The target is a bacterial Hcy-binding domain-containing protein.

Target sequence: MRIVCVETMIDLTEACCAVRGARRAARELGLAVEVMATLTYGPTPSGYRTAMGVDVPQTVAGLTRAGADVLGSNCGNGIEQMLPIAAAFRALTALPLLVQANAGLPVLEGGRAMFRQGPEDMARHVPSLALAGASIIGGCCGTGPAHIAALRRAVDAELGG

Starting nanobody, numbered sequentially along the chain: QVQLQESGGGLVQAGGSLRLSCAASGSTSGILFTDWDRQAPGKQRELVATILPNGYTSYADSVKGRFTISRDNAKNTVYLQMNSLKPEDTAVYYCNAYVARGYRRAEQYWGQGTQVTVSS

Computed backbone of the complex, before any changes:
Amino acid sequence: MRIVCVETMIDLTEACCAVRGARRAARELGLAVEVMATLTYGPTPSGYRTAMGVDVPQTVAGLTRAGADVLGSNCGNGIEQMLPIAAAFRALTALPLLVQANAGLPVLEGGRAMFRQGPEDMARHVPSLALAGASIIGGCCGTGPAHIAALRRAVDAELGG
Amino acid sequence: QVQLQESGGGLVQAGGSLRLSCAASGSTSGILFTDWDRQAPGKQRELVATILPNGYTSYADSVKGRFTISRDNAKNTVYLQMNSLKPEDTAVYYCNAYVARGYRRAEQYWGQGTQVTVSS
């Protein structure tokens, strides 16, 4: 199985075009692929929206119509802030949900954004995120192999094995 | 497999109302959401209305305030209430549903369509 990720999107039309393009390419090449699509949300008074104003209901309907296999969110938020986003998706769809959080909130050092949450600190939120509705849990900005290993161990422990 | 059957179309005078029904049968527990689309002669098919599992609804701008999508879960039926109909609403109306099949991409299933004709 091959995987295509359309990530860090704020414009739903563009995300849907990318998903449809991936589906078309897979068909033309005779490849079985799983297409995952994630958007970056921020909180607003009326709920979570991308910088282009796209909300979770629009995302669910649009990406599903476009042929995405997995929906969700990445970047923009640490793992704690992803809980309500995962719940909002799960309330609207039974499709698998991918959540790829940053390693904490950014801290500006020398003109660069630094993400300083450690692997075990991030991973301790896995049970809550899974209960909120996430199906696939990964990392975004500031995460590396140690973070992914800790997240994997937390997922395995949650499954009892 | 999911089967969808539309009904309720017909000829109506401008300003009138119709209610379309989309009855679902078969493996309906996998339905993720349902759309109504329409296609006028010589035009591309367009999305008219959407209903999601928690009751969230959305509409094309051309029908907002006039059309209402709703669902009766006990009957596995989605409705489109069309009020204040205009000749521009003349089209074949299709219901379609996106259905989960295990862990795979949702599949789309279409009804046969029902004709709505609005005379001036």

All structures here are computed, and each effect on binding is judged from the predicted interface rather than measured.

Step 1 makes two substitutions in the starting nanobody, Leu32Tyr in CDR1 and Tyr56Asp in CDR2. Leu32 rests against Ala94 and Leu95 of the target, and Tyr56 lies on the target's Pro57. The pair is predicted to weaken binding greatly, so the starting design remains the parent. The variant has no reliable pose from which to read contacts. A bulky ring may not fit at position 32, and a carboxylate may be a poor partner for proline, but the two effects cannot be separated.

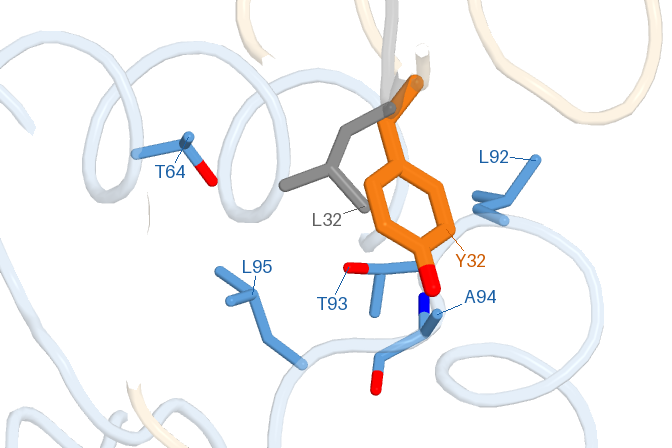
Leu32Tyr laid onto the parent's pose, with the old side chain in gray, the new one in orange, and target residues including Thr64, Ala94 and Leu95 in blue. Only one of the repeated predictions is pictured each time, with dashes for its possible hydrogen bonds; the text counts only contacts that most of the models share.

Step 2 reverses a charge in CDR3 with Arg105Glu. The arginine touches target Gly67 and Asp69, makes a backbone hydrogen bond to Asp69, and lies against the like-charged Arg23. The variant comes out far behind in the prediction and is dropped. It cannot be placed on the target with confidence. Glutamate might complement Arg23, but it plausibly trades one repulsion for another beside Asp69.

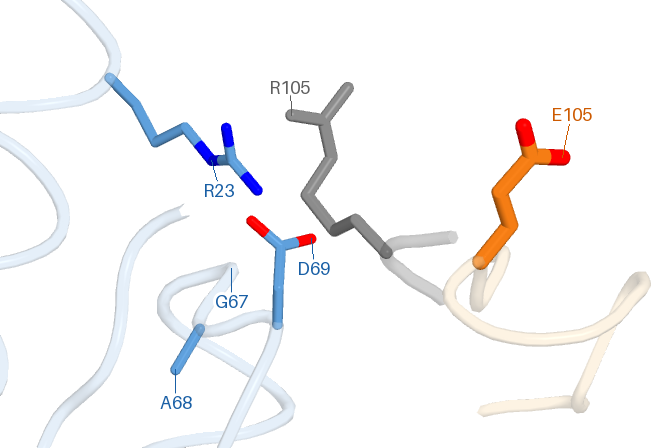
Arg105Glu beside target Arg23, Gly67, Ala68 and Asp69.

Step 3, Leu52Val, shortens a CDR2 side chain that contacts both Pro57 and Leu92 on the target's helices. The result is a much poorer predicted binder, and Leu52 stays. No dependable pose emerges. Valine is still hydrophobic, but it branches closer to the backbone and may lack the reach this surface requires.

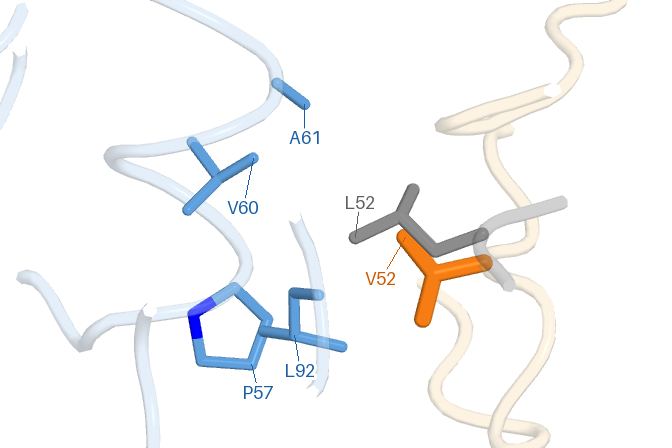
Leu52Val with target Pro57, Val60, Ala61 and Leu92.

Step 4 is Thr50Ser, at a CDR2 residue that hydrogen-bonds to target Arg65. The modelled interface deteriorates, and the parent is kept. Serine still makes the hydrogen bond, so the contacts do not explain the loss. Threonine's methyl group may help hold the hydroxyl in position.

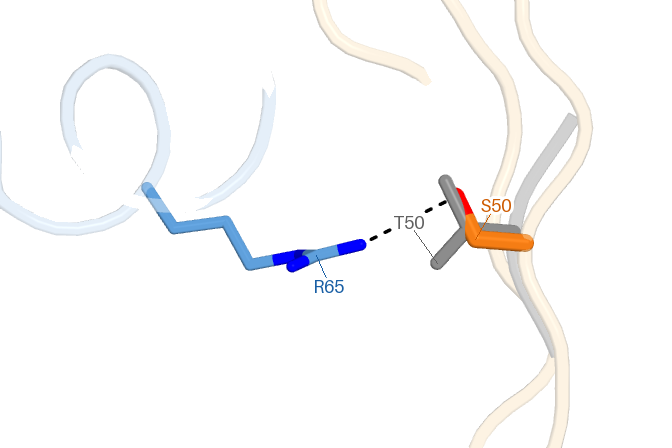
Thr50Ser next to target Arg65.

In step 5, Asn54Asp puts a charge on a CDR2 residue that leans on target Leu92. This is predicted to diminish binding sharply and is not carried forward. The variant's placement is uncertain. Since the two side chains are nearly the same shape, the likely cause is the cost of a charge against a nonpolar surface, or the loss of the amide as a hydrogen-bond donor.

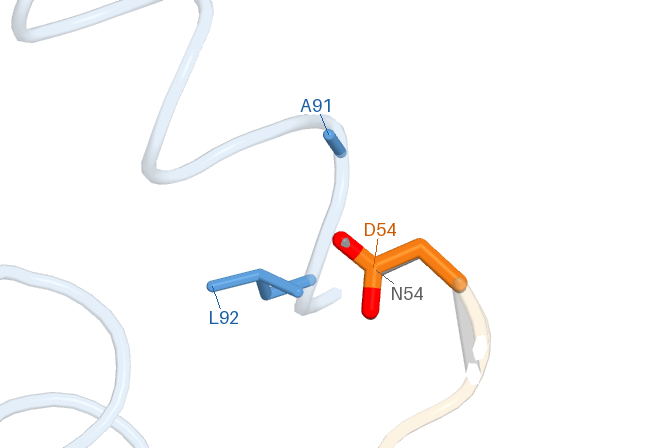
Asn54Asp near target Ala91 and Leu92.

Step 6 tests Leu32Val alone, replacing the leucine that meets the target loop at Ala94 and Leu95. The variant falls far behind the parent in the prediction and is discarded. Again there is no trustworthy pose. Valine may be too short to fill the space, and together with step 1 this suggests a need for leucine's particular size and shape, although tyrosine was not tested alone.

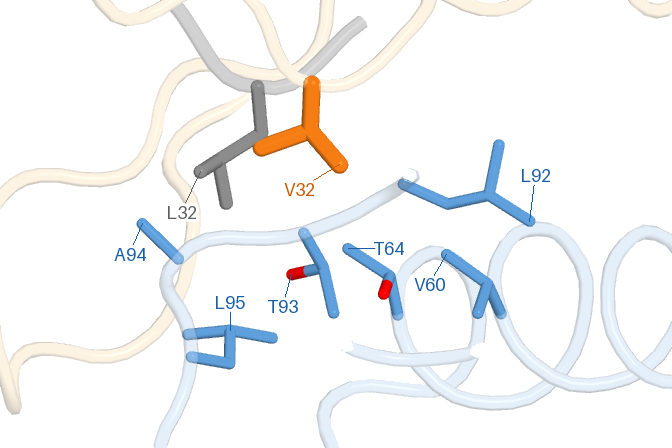
Leu32Val among target Val60, Thr64, Leu92, Ala94 and Leu95.

Step 7, Tyr103Gly, removes a CDR3 ring that has no consistent contact with the target. The substitution is predicted to strengthen binding, and this design becomes the parent. Gly103 only grazes target Pro96, which hardly accounts for the gain. Losing the ring, or gaining glycine's backbone freedom, may let the loop settle more comfortably.

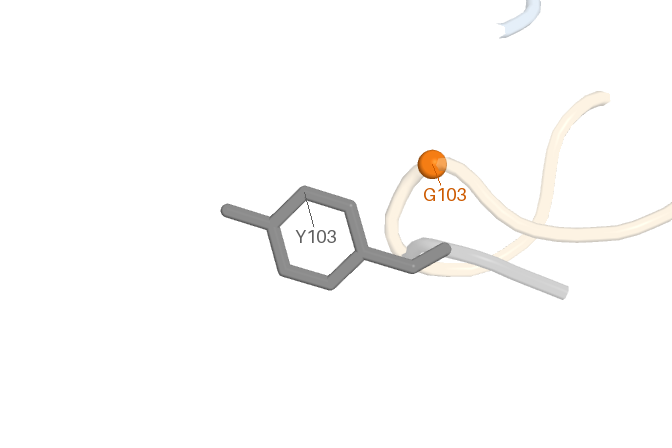
Tyr103Gly, with no target residue close enough to be drawn.

Step 8 combines Thr50Ile in CDR2 with Tyr98His in CDR3. Thr50 hydrogen-bonds to target Arg65, while Tyr98 lies against that arginine and its neighbour Thr64. The modelled interface deteriorates badly, and neither substitution is kept. The complex is too uncertain to assign contacts. Isoleucine has no hydroxyl to offer Arg65, and histidine presents a smaller, more polar ring, so either or both could be responsible.

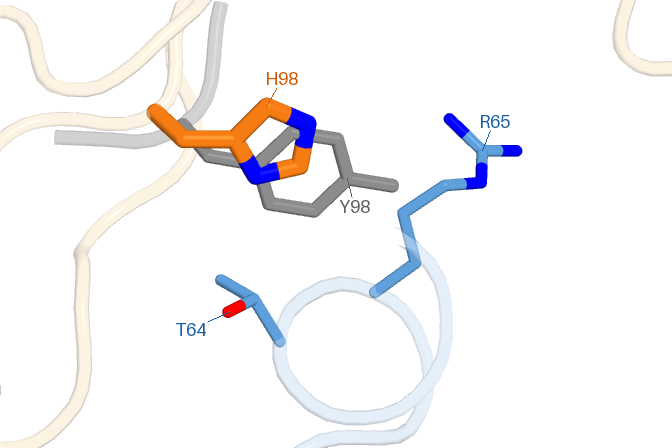
Tyr98His with target Thr64 and Arg65.

Step 9, Arg105Gly, deletes the CDR3 side chain that lies along target Arg23, Gly67 and Asp69. This variant is a better predicted binder and takes over as parent. Gly105 makes only glancing contact with target Ala68, Asp69 and Leu95. Read alongside the glutamate result, this suggests that a site flanked by both Arg23 and Asp69 suits neither charge well. Glycine would avoid both repulsions while leaving the backbone flexible.

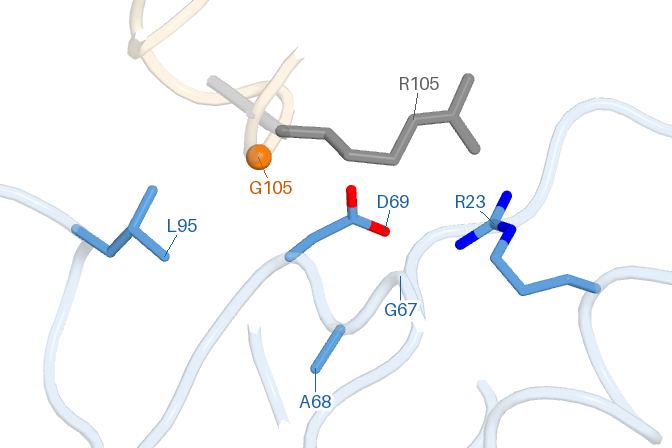
Arg105Gly with target Arg23, Gly67, Ala68, Asp69 and Leu95.

Step 10 trims CDR2 with Pro53Ala and Tyr56Ala, at residues that touch target Leu92 and Pro57, respectively. Predicted binding weakens markedly, so the parent stands. Neither alanine keeps a lasting contact, and the binder's Asn54 loses a hydrogen bond to the backbone of target Ala91, resting on Leu92 instead. Lost nonpolar contact and a shifted loop probably contribute, though the share of each substitution is unknown.

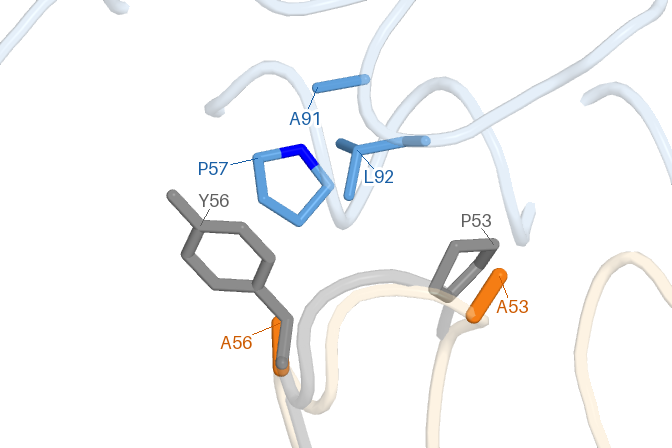
Pro53Ala and Tyr56Ala near target Pro57, Ala91 and Leu92.

Step 11, Asp35Gln, neutralizes the CDR1 residue that forms a salt bridge with target Arg65. The variant is a far poorer predicted binder and is set aside. Gln35 still touches and hydrogen-bonds to Arg65, and the binder's Asp37 picks up a salt bridge to it. However, binder Phe33 and Thr50 lose their contacts with the arginine, and Asn54 again exchanges its bond to target Ala91 for contact with Leu92. Asp35 appears to hold Arg65 where several binder residues can reach it, a role that a salt bridge from elsewhere does not seem to fill.

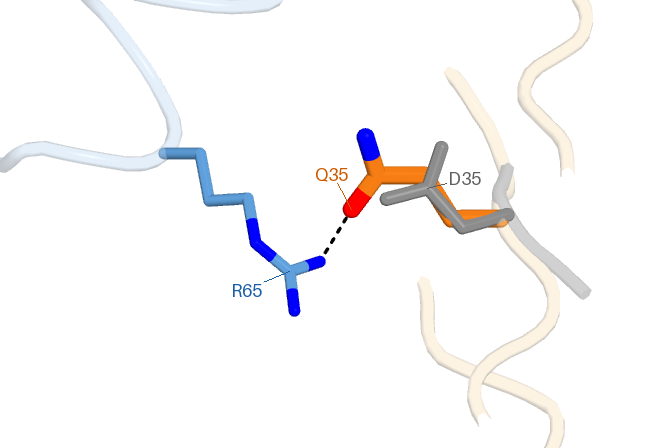
Asp35Gln beside target Arg65.

Step 12 pairs Phe33Leu in CDR1 with Ala106Pro in CDR3. Phe33 covers Ala61, Thr64 and Arg65 on a target helix, while Ala106 just brushes target Thr64 and Leu95. Together they are predicted to boost binding, and both enter the parent. Leu33 keeps the contacts with Ala61 and Thr64, and Pro106 sits against target Thr64 and Gly67. The backbones of binder Gly103 and Gly105 gain hydrogen bonds to target Asp69. Elsewhere in the binder, Leu32 trades target Ala94 for Thr64, Leu52 leaves target Pro57, and Pro53 leaves target Leu92. Proline may fix CDR3 in a shape that presents its backbone to Asp69, or the smaller leucine may let the nanobody seat differently. Neither can be credited alone.

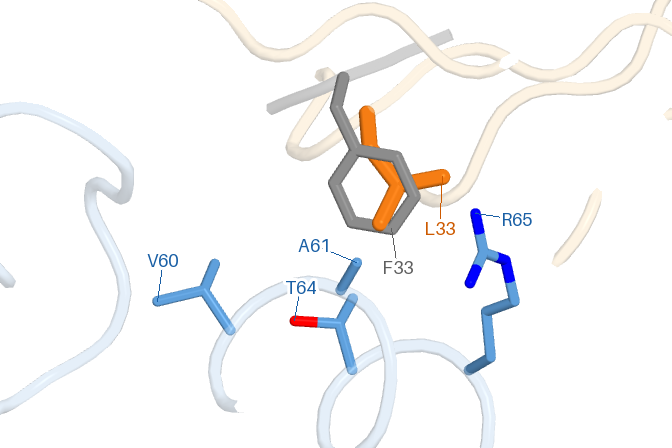
Phe33Leu with target Val60, Ala61, Thr64 and Arg65.

Step 13 is Thr28Ile, at a CDR1 position with no persistent target contact. Predicted binding is essentially unchanged, and the parent keeps threonine. Isoleucine finds no steady partner either, so the position probably lies outside the interface.

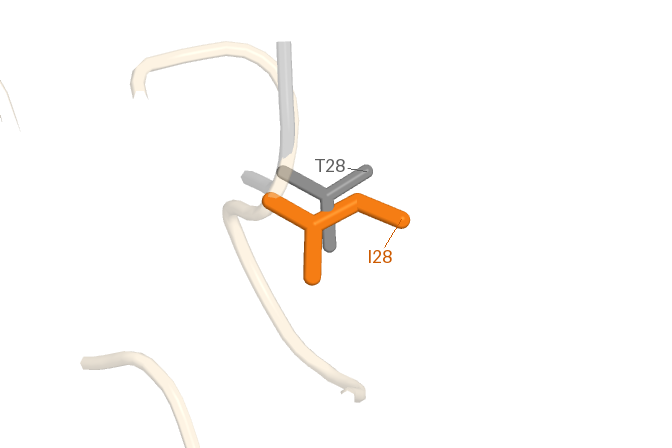
Thr28Ile, with no target residue near enough to show.

Step 14, Gly105Pro, replaces a CDR3 glycine whose backbone hydrogen-bonds to target Asp69. The variant comes out far behind in the prediction, and glycine is retained. Pro105 touches target Arg23, but the bonds to Asp69 from both this position and binder Gly103 disappear. Proline has no backbone NH to donate and restricts the chain's angles, which likely disturbs this stretch of the loop. Being uncharged is apparently not enough here.

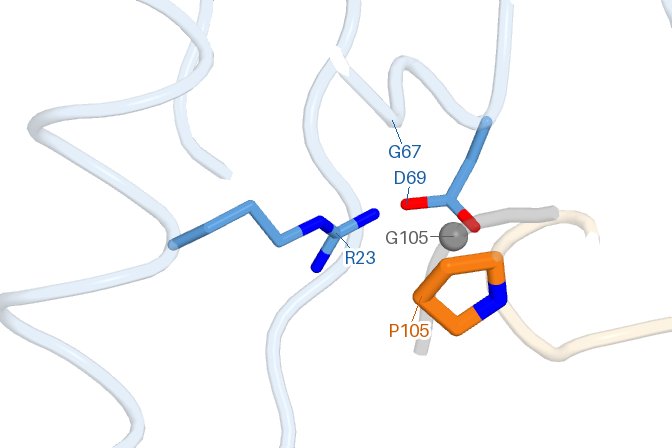
Gly105Pro near target Arg23, Gly67 and Asp69.

Step 15, Tyr98Phe, takes the hydroxyl off the CDR3 ring that lies against target Thr64 and Arg65. The prediction puts the variant about level with the parent, which keeps tyrosine. Phenylalanine makes the same contacts, suggesting that the ring matters and the hydroxyl adds little.

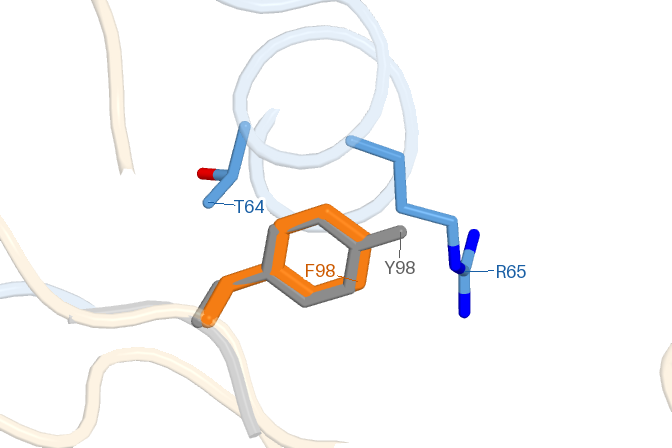
Tyr98Phe beside target Thr64 and Arg65.

The best design is the one from step 12, carrying Phe33Leu, Tyr103Gly, Arg105Gly and Ala106Pro. It is a far better predicted binder than the starting nanobody, and its interface is modelled with confidence.

Final sequence: QVQLQESGGGLVQAGGSLRLSCAASGSTSGILLTDWDRQAPGKQRELVATILPNGYTSYADSVKGRFTISRDNAKNTVYLQMNSLKPEDTAVYYCNAYVARGGRGPEQYWGQGTQVTVSS

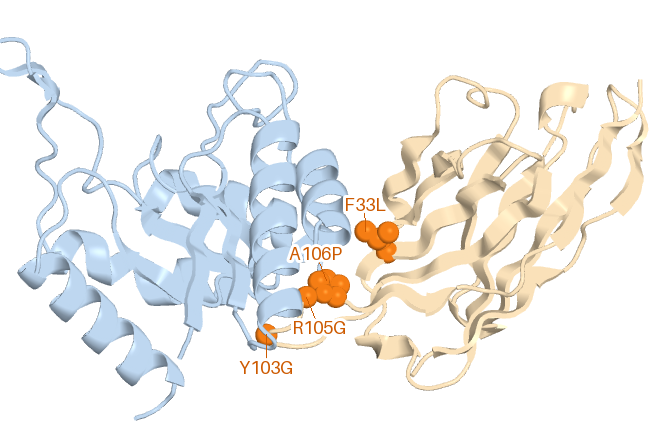
The whole final complex, with the target in pale blue, the binder in pale orange, and side chains that differ from the start as orange spheres.

The predictions favor a binder that surrounds target Arg65 with a carboxylate at position 35, threonine at 50, and a tyrosine or phenylalanine ring at 98. Around this polar core they favor well-fitted nonpolar contacts: binder Leu32 on target Thr64 and Leu95, Leu52 on target Leu92, and Tyr56 on target Pro57, with a neutral Asn54 beside target Ala91 and Leu92. Binder Leu33 and Pro106, favored as a pair, both meet target Thr64.

In CDR3, the predictions prefer glycine at 103 and 105, where the backbone does the bonding. Both glycines reach target Asp69 in the final model, and Gly103 also hydrogen-bonds to target Arg23 and the backbone of Val33. The changes to avoid, as modelled, are valine at 32 or 52, glutamine at 35, serine at 50, a negative charge at 54, alanine at both 53 and 56, and a charged residue or proline at 105.